# Substitution by substitution: a minibinder against a cupin barrel

The target is a Cupin 2 conserved barrel domain protein from Methanomicrobiales.

Target sequence: MENQNIAEFLDKGRAFFSAEVAGRRIVWYPNPAWAGVTLADLASGADTNGSFSTHLVRLQKNCEVPDHLHESQWEWNAVLDGRGKMILDGQEIPFKSGDTFTTPPGVRHTVVADKEDVVLLAVFAPGPK

Starting minibinder: NNLNEQLLIIILADIIVRAIRELADLVEEEDDEDGEEEREEIKNIAKDILDDIAEALKKGGLDFGPLIDVMKIVVDLFFDKKEKN

Computed backbone of the complex, before any changes:
């Protein structure tokens, strides 16, 4: 059985590259602080009048989004592809494609990719403009 | 205070993605031509429902269109199957 690789997903056809969110095509860029983390900003707080922002996060295998928190934002993630684990307030929680997890404001968390790349859909609420 | 709106956004996103995952799982096990046609039809129905949700929310004063656009991508991703020939 062949698993869908997120790199293949990102490189797939006109439908993905022509996809638009808030009237803009998807553009990927590396996170300057965390090796192996690539981001795409979908909807900004400006697009939603401050209500939320949405992002794609690609986490390369053997990399992590290090322990951090967001003081005033809820963060929700859906795992679009891959397997890994989340460390939420010290508790390790495995995840796979289709799983979701929510991090309340002020709660420390880490996201770890192990044997395969991970792609997350992230929603932050609120989403400052 | 936007706490109710913040939670609404999170709950909506969570319900939608989990519903898409469940629906994709239900149709994934049928690989014949009838199953593939059913999968495509259900995928299109899901996208139409997402458009209706976005419109209803907008009429209610909540412009979640950008979130719904993202959910359509999730539909394509979860329903897309790659087969090697």
């Amino acid at each position: 059985m062949e698993n869908q690789n997120i790199a293949e997903f990102l490189d797939k056809g006109r439908a993905f590259f022509s996809a638009e969110v808030a009237g803009r095509r998807i553009v990927w860029y590396p996170n300057p602080a965390w090796a192996g983390v690539t981001l795409a900003d979908l909807a900004s707080g400006a697009d939603t009048n401050g209500s939320f922002s949405t992002h794609l996060v690609r986490l390369q295998k053997n990399c992590e989004v290090p322990d951090h928190l967001h003081e005033s934002q809820w963060e929700w993630n859906a795992v679009l592809d891959g397997r890994g684990k989340m460390i939420l307030d010290g508790q390790e929680i495995p995840f796979k494609s289709g799983d979701t997890f929510t991090t309340p404001p002020g709660v420390r968390h880490t996201v770890v990719a192990d044997k395969e790349d991970v792609v997350l859909l992230a929603v932050f609420a609120p989403g400052p403009k | 205070n936007n706490l109710n709106e913040q939670l609404l956004i999170i709950i909506l996103a969570d319900i939608i993605v989990r519903a898409i995952r469940e629906l994709a799982d239900l149709v994934e096990e049928e690989d014949d031509e009838d199953g593939e046609e059913e999968r495509e039809e259900i995928k299109n129905i899901a996208k139409d429902i997402l458009d209706d949700i976005a419109e209803a929310l907008k009429k209610g004063g909540l412009d979640f269109g950008p979130l719904i656009d993202v959910m359509k991508i999730v539909v394509d991703l979860f329903f897309d199957k790659k087969e090697k020939n």

All structures and binding outcomes here are computational predictions, and none has been measured.

## 1. Glu5Tyr + Gln6Met

Glu5Tyr + Gln6Met, in the binder's first helix, was predicted to impair binding. Glu5 had hydrogen-bonded to the target's Ser51, whereas tyrosine only rested against it. Methionine kept Gln6's contacts with target Ala125 and Pro126 but lost Trp74. Either loss could have mattered, and the starting design remained the running best.

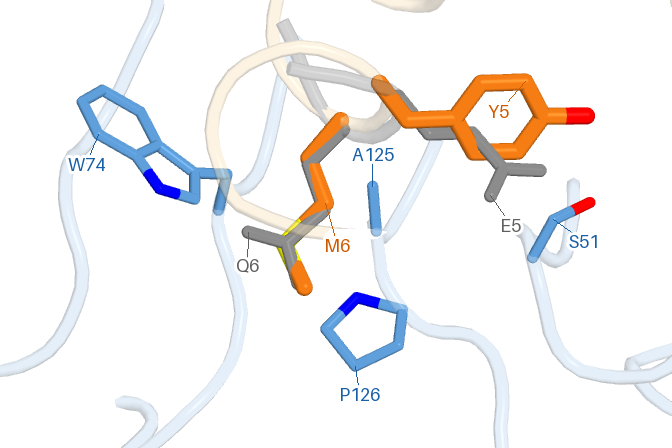
Glu5Tyr + Gln6Met near Ser51, Trp74, Ala125 and Pro126, with old side chains gray, new ones orange and target residues blue. Only one of the repeated predictions is pictured each time, with dashes for its possible hydrogen bonds; the description keeps to bonds found in a majority of the models.

## 2. Val70Phe

The predicted effect of Val70Phe, in the binder's third helix, was negative. Valine had sat against the target's Val21, Leu42 and Leu121. Phenylalanine kept the first two but traded Leu121 for Thr54, and the binder shifted. The ring was probably too bulky for this hydrophobic site, so valine stayed.

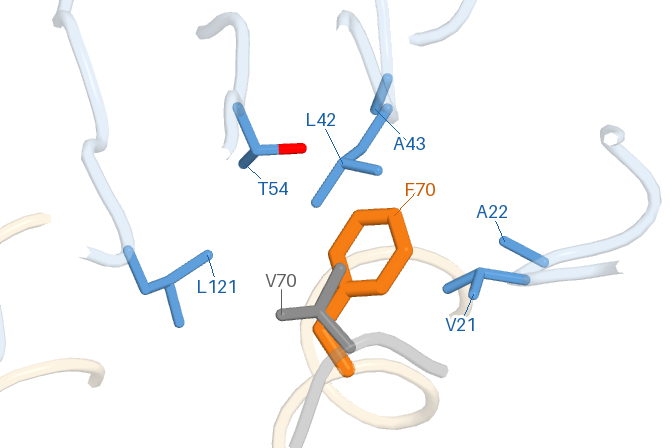
Val70Phe among target Val21, Leu42, Thr54 and Leu121.

## 3. Glu5Arg + Arg21Asn

Glu5Arg + Arg21Asn left predicted binding about the same. In the first helix, Arg5 gave up the hydrogen bond to target Ser51 and only grazed it, while Asn21 lay against target Gly98 as arginine had. Elsewhere, binder Lys81 gained a salt bridge to target Asp81 and a hydrogen bond to Ser97, possibly offsetting the loss. Neither substitution was kept.

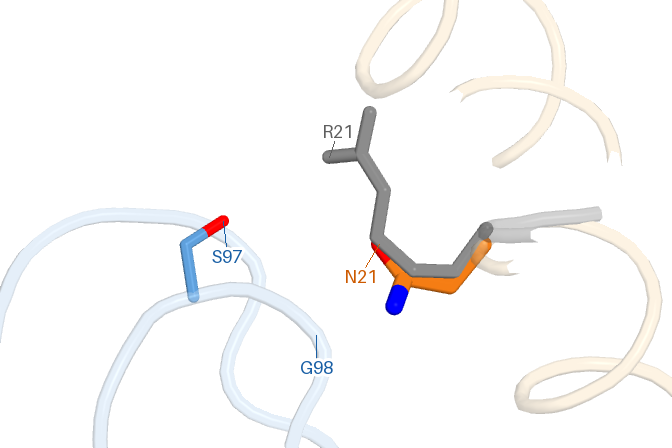
Arg21Asn beside target Ser97 and Gly98.

## 4. Asp76Glu

With Asp76Glu, the predicted effect was neutral. Neither acid made steady contact with the target from this third-helix position, so the longer side chain apparently had little to offer. The running best stood.

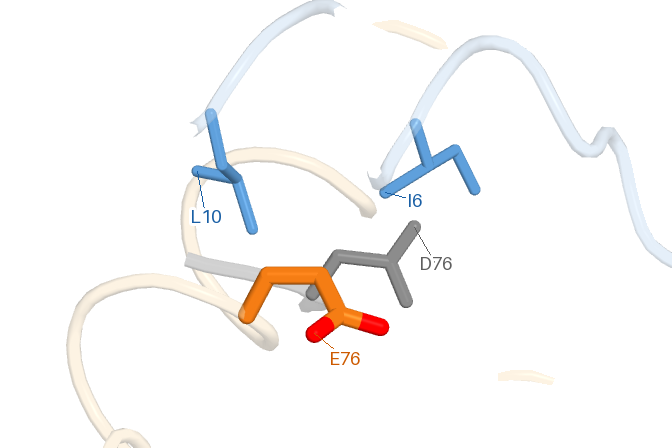
Asp76Glu with target Ile6 and Leu10.

## 5. Gln6Thr

Gln6Thr was predicted to improve binding. Threonine retained glutamine's contacts with the target's strand residues Trp74 and Ala125, while Pro126 was picked up by binder Asn1 instead. A compact side chain may fit here more comfortably than glutamine or the methionine tried earlier. This variant became the running best.

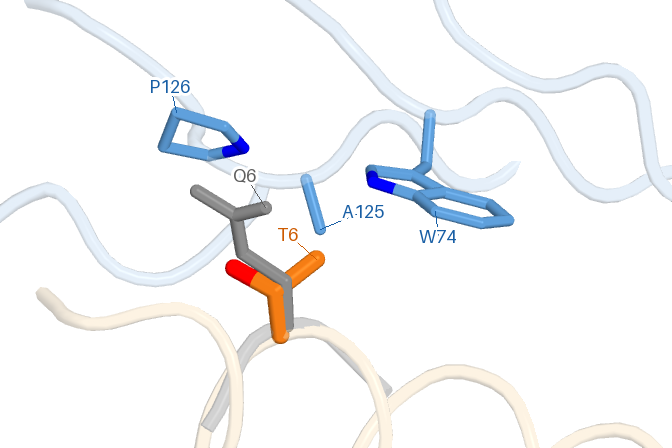
Gln6Thr against target Trp74, Ala125 and Pro126.

## 6. Asp69Glu + Val70Ala

For Asp69Glu + Val70Ala, neighbors in the third helix, the predicted effect was positive. Glu69 only brushed target Val21, which aspartate had leaned on. Ala70 kept target Leu121 and exchanged Leu42 for Thr54. Meanwhile, binder Ile73 reached Leu42, and binder Phe64 and Pro66 met target Phe52.

A smaller residue at 70 may have let the helix settle, which would fit the result with phenylalanine, although neither substitution was tested alone. Both were carried forward.

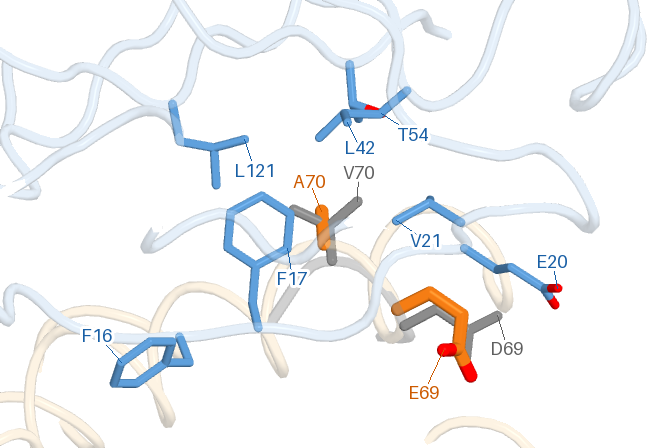
Asp69Glu + Val70Ala near target Val21, Leu42, Thr54 and Leu121.

## 7. Phe78Trp + Lys84Gln

Phe78Trp + Lys84Gln was predicted to improve binding. Phe78, in the third helix, had touched target Leu80. Tryptophan kept that contact, extended to Gly98 and hydrogen-bonded to the Leu80 backbone, which its ring NH allows and phenylalanine cannot do. In the binder's tail, Gln84 met target Gln4, where lysine had found no steady partner. Either could have contributed, and both joined the running best.

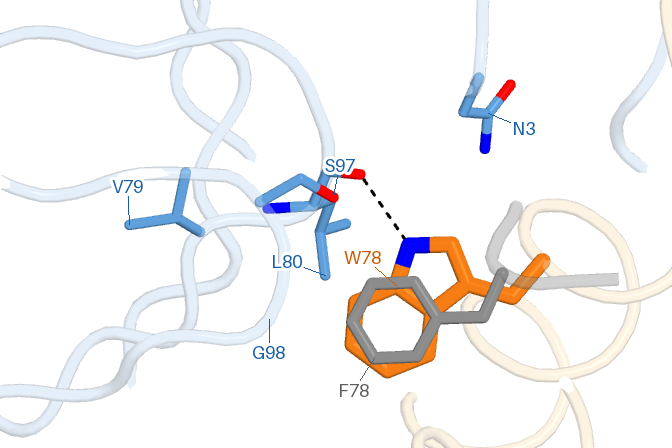
Phe78Trp beside target Leu80 and Gly98.

## 8. Leu77Ile + Asp80Ile

Predicted binding barely moved with Leu77Ile + Asp80Ile. In the third helix, Ile77 added target Phe9 to leucine's partners, Ile6 and Leu80. In the following loop, Ile80 met target Gln4, Asn5, Ile6 and Phe9, where aspartate had no lasting contact. However, binder Ile10 lost target Thr102, and binder Asp14 no longer nestled against Thr100. Gains and losses may have canceled, and the pair was dropped.

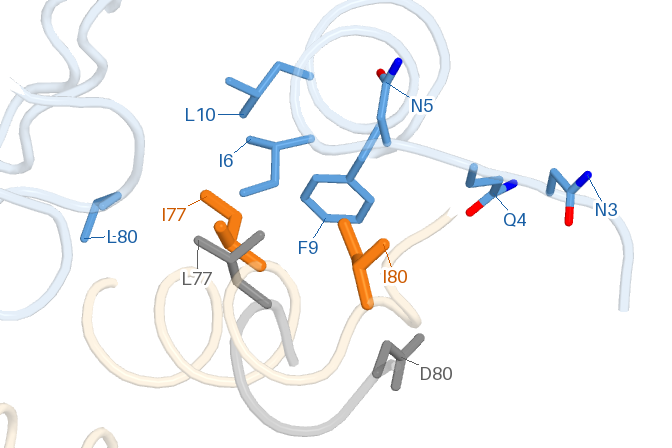
Leu77Ile + Asp80Ile near target Gln4, Asn5, Ile6, Phe9 and Leu80.

## 9. Pro66Leu + Lys82Ala

Pro66Leu + Lys82Ala made no clear difference to predicted binding. In the third helix, leucine added target Ala43 and Asp47 to proline's partners, Thr48 and Phe52. Binder position 82, in the tail, had no steady contact either way. The first helix again loosened at target Thr100 and Thr102, perhaps offsetting the wider coverage. The running best was unchanged.

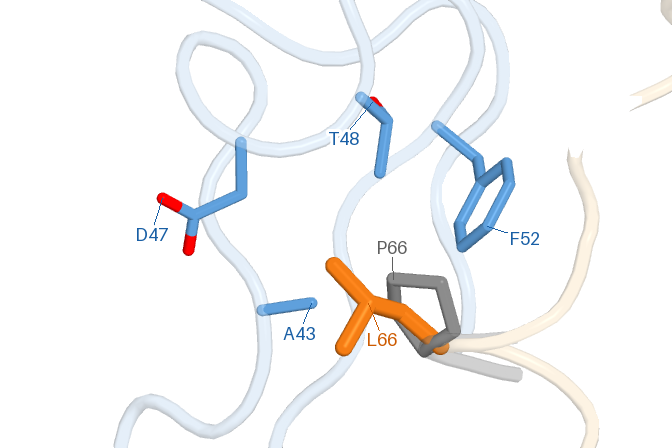
Pro66Leu among target Ala43, Asp47, Thr48 and Phe52.

## 10. Glu5Asp + Glu28Ala

The predicted effect of Glu5Asp + Glu28Ala, both in the first helix, was neutral. The shorter Asp5 lost the hydrogen bond to target Ser51, and position 28 engaged the target in neither form. The binder shifted, and its Arg21 gained hydrogen bonds to target Ser97. The Ser51 bond therefore looked dispensable, at least with possible compensation elsewhere. Neither substitution was retained.

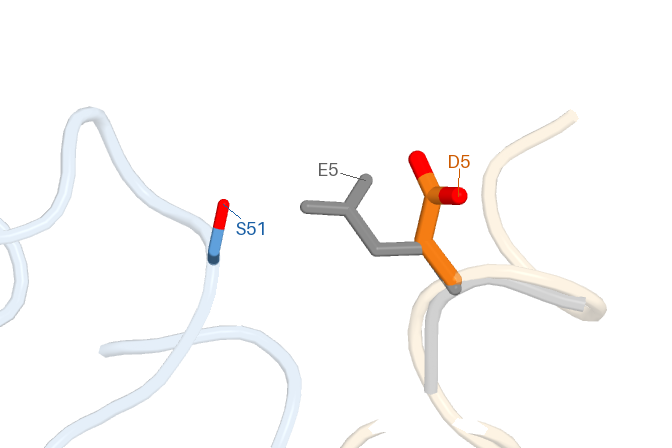
Glu5Asp near target Ser51.

## 11. Glu5Thr + Ile73Tyr

Glu5Thr + Ile73Tyr was predicted to impair binding. Thr5 lost the bond to target Ser51. In the third helix, Ile73 had fitted against target Phe17, Val21 and Leu42, while tyrosine kept only Phe17 and added Gly13. Since earlier variants had tolerated losing the Ser51 bond, poorer hydrophobic packing at 73 seemed the likelier cause, though it was not isolated. The pair was set aside.

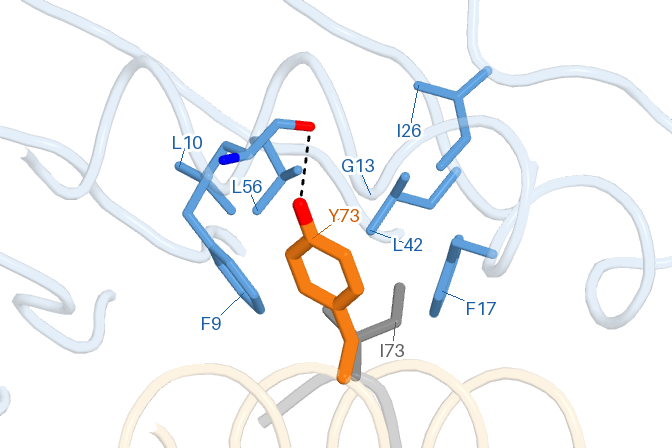
Ile73Tyr near target Gly13, Phe17 and Leu42.

## 12. Glu69Pro + Ile73Pro

Glu69Pro + Ile73Pro had a strongly negative predicted effect. Glu69 had skimmed target Val21 and Ala22, and Ile73 had engaged Phe17, Val21 and Leu42. Neither proline held any steady contact, and the binder moved. Proline lacks the backbone NH needed for helical hydrogen bonding, so two of them probably distorted the third helix as well. They were discarded.

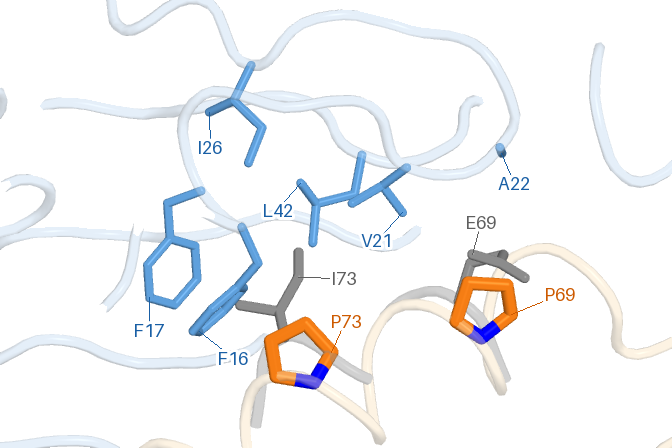
Glu69Pro + Ile73Pro near target Phe17, Val21, Ala22 and Leu42.

## 13. Glu28Ala

On its own, Glu28Ala left predicted binding essentially unchanged. Neither side chain held onto the target from this first-helix position. Binder Arg18 and Arg21 gained hydrogen bonds to target Thr100 and Ser97, respectively, without evident benefit. Glutamate stayed.

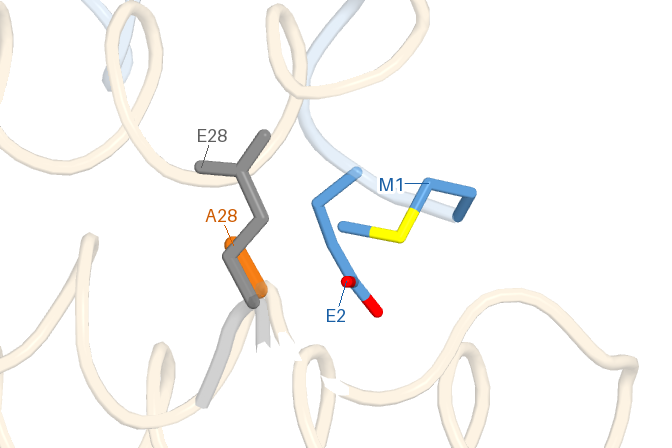
Glu28Ala with target Met1 and Glu2.

## 14. Glu28Ala + Leu77Val

Glu28Ala + Leu77Val was also predicted to be neutral. Ala28 again had no steady partner. Val77 traded leucine's contacts with target Ile6 and Leu80 for Phe9 and Leu10, suggesting that this greasy region offers several options to an aliphatic side chain. The running best stood.

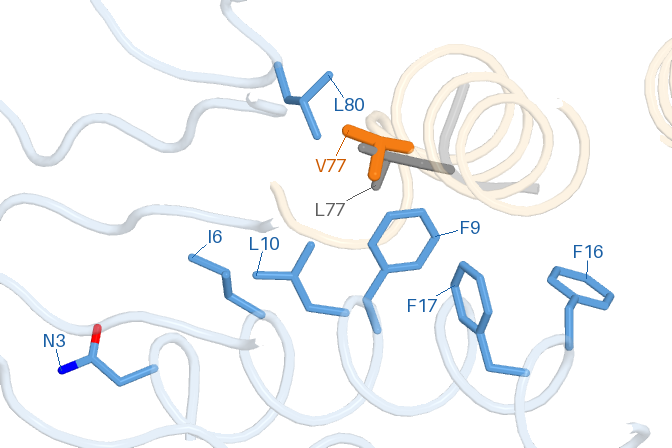
Leu77Val near target Ile6, Phe9, Leu10 and Leu80.

## 15. Ile10Asn

Ile10Asn was predicted to impair binding severely. From the first helix, isoleucine had nestled against Trp74, Trp76 and Thr102 on the target's strands. With asparagine, the binder could not be placed reliably, so no new contacts could be assigned. A polar amide is probably a poor match for the two tryptophan rings, and isoleucine stayed.

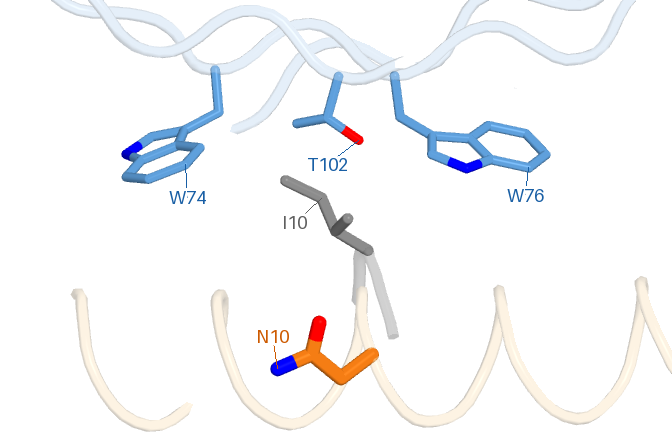
Ile10Asn, laid onto the earlier design's pose, beside target Trp74, Trp76 and Thr102.

## 16. Ile10Arg + Leu77Ile

For Ile10Arg + Leu77Ile, the predicted effect was strongly negative. Arg10 only grazed target Trp74 and lost Trp76 and Thr102. The binder shifted, and its Ile77 touched target Phe9 in place of Ile6 and Leu80. Leu77Ile had been tolerated in another pairing, so the long, charged arginine was the likelier cause. Neither was kept.

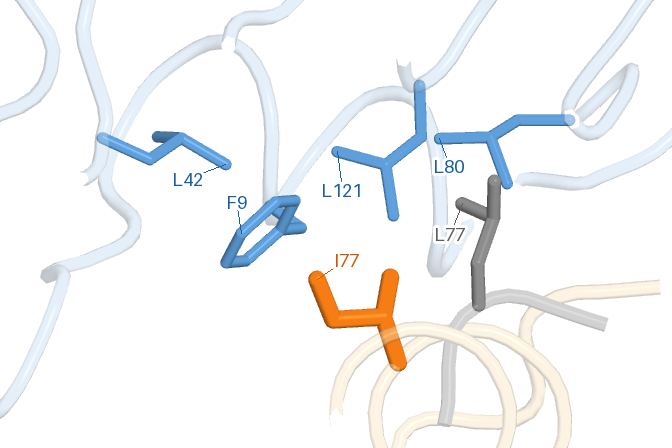
Leu77Ile, with the old binder laid onto the new pose, near target Phe9, Leu42, Leu80 and Leu121.

## 17. Leu7Tyr + Met71Trp

Leu7Tyr + Met71Trp was predicted to impair binding. In the first helix, Tyr7 met target Trp74 as leucine had, though binder Leu3 lost that contact. In the third, Met71 had touched target Trp76 and Leu121, whereas tryptophan only brushed Leu121. Either ring may have crowded the interface, and the running best was retained.

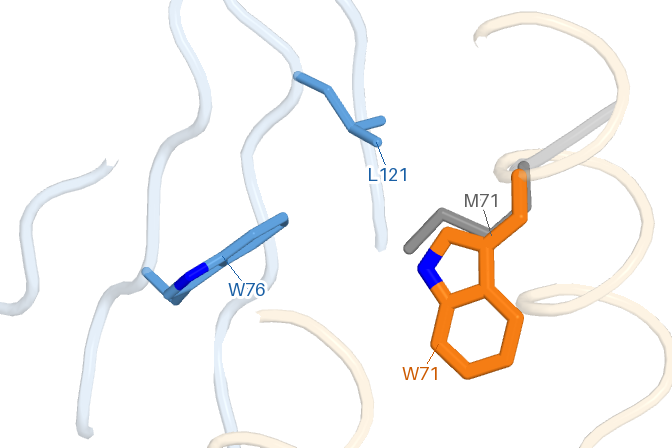
Met71Trp beside target Trp76 and Leu121.

## The overall best

The best design was variant 7, carrying Gln6Thr + Asp69Glu + Val70Ala + Phe78Trp + Lys84Gln. Its predicted binding was far better than the starting design's, and its interface was modelled with confidence.

Final sequence: NNLNETLLIIILADIIVRAIRELADLVEEEDDEDGEEEREEIKNIAKDILDDIAEALKKGGLDFGPLIEAMKIVVDLWFDKKEQN

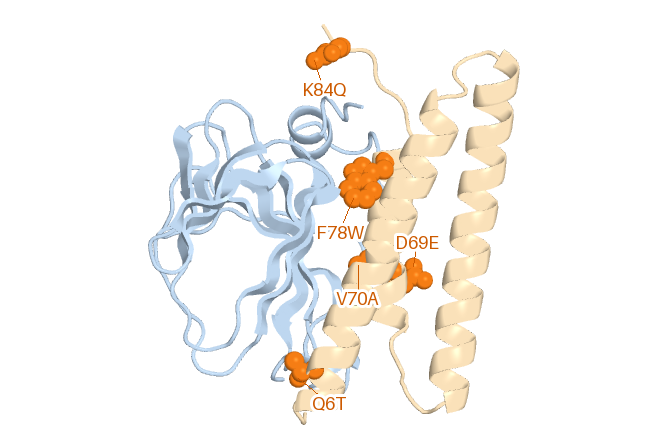
The final complex, with the target pale blue, the binder pale orange and side chains that differ from the start as orange spheres.

## What this target wants

The predictions favored two binder helices laid across a largely hydrophobic surface. In the first, the clearest need was a nonpolar residue at 10, with isoleucine against target Trp74 and Trp76. Binder Leu3, Leu7, Ala13 and Val17 surrounded those rings, Asp14 hydrogen-bonded to target Trp76 and Thr100, and compact threonine was preferred at binder position 6.

In the third helix, the favored combination had small alanine at 70, flexible methionine at 71 and isoleucine at 73, together covering target Leu121, Leu42, Val21 and Phe17. Binder Pro66 and Leu67 met target Phe52, while Val74, Leu77 and Trp78 gathered around target Leu80, the tryptophan adding a backbone hydrogen bond. Binder positions 28, 76 and 82 tolerated the changes tried, and 77 accepted other aliphatic residues.

The predictions argued against polar or charged residues at binder position 10, a bulky ring at 70 and prolines at 69 and 73. Aromatics at 7, 71 and 73 also looked unfavorable, though each was tried only in a pair. Extra contacts at the edges did not reliably improve predicted binding, so the fit of the hydrophobic center appeared to matter most.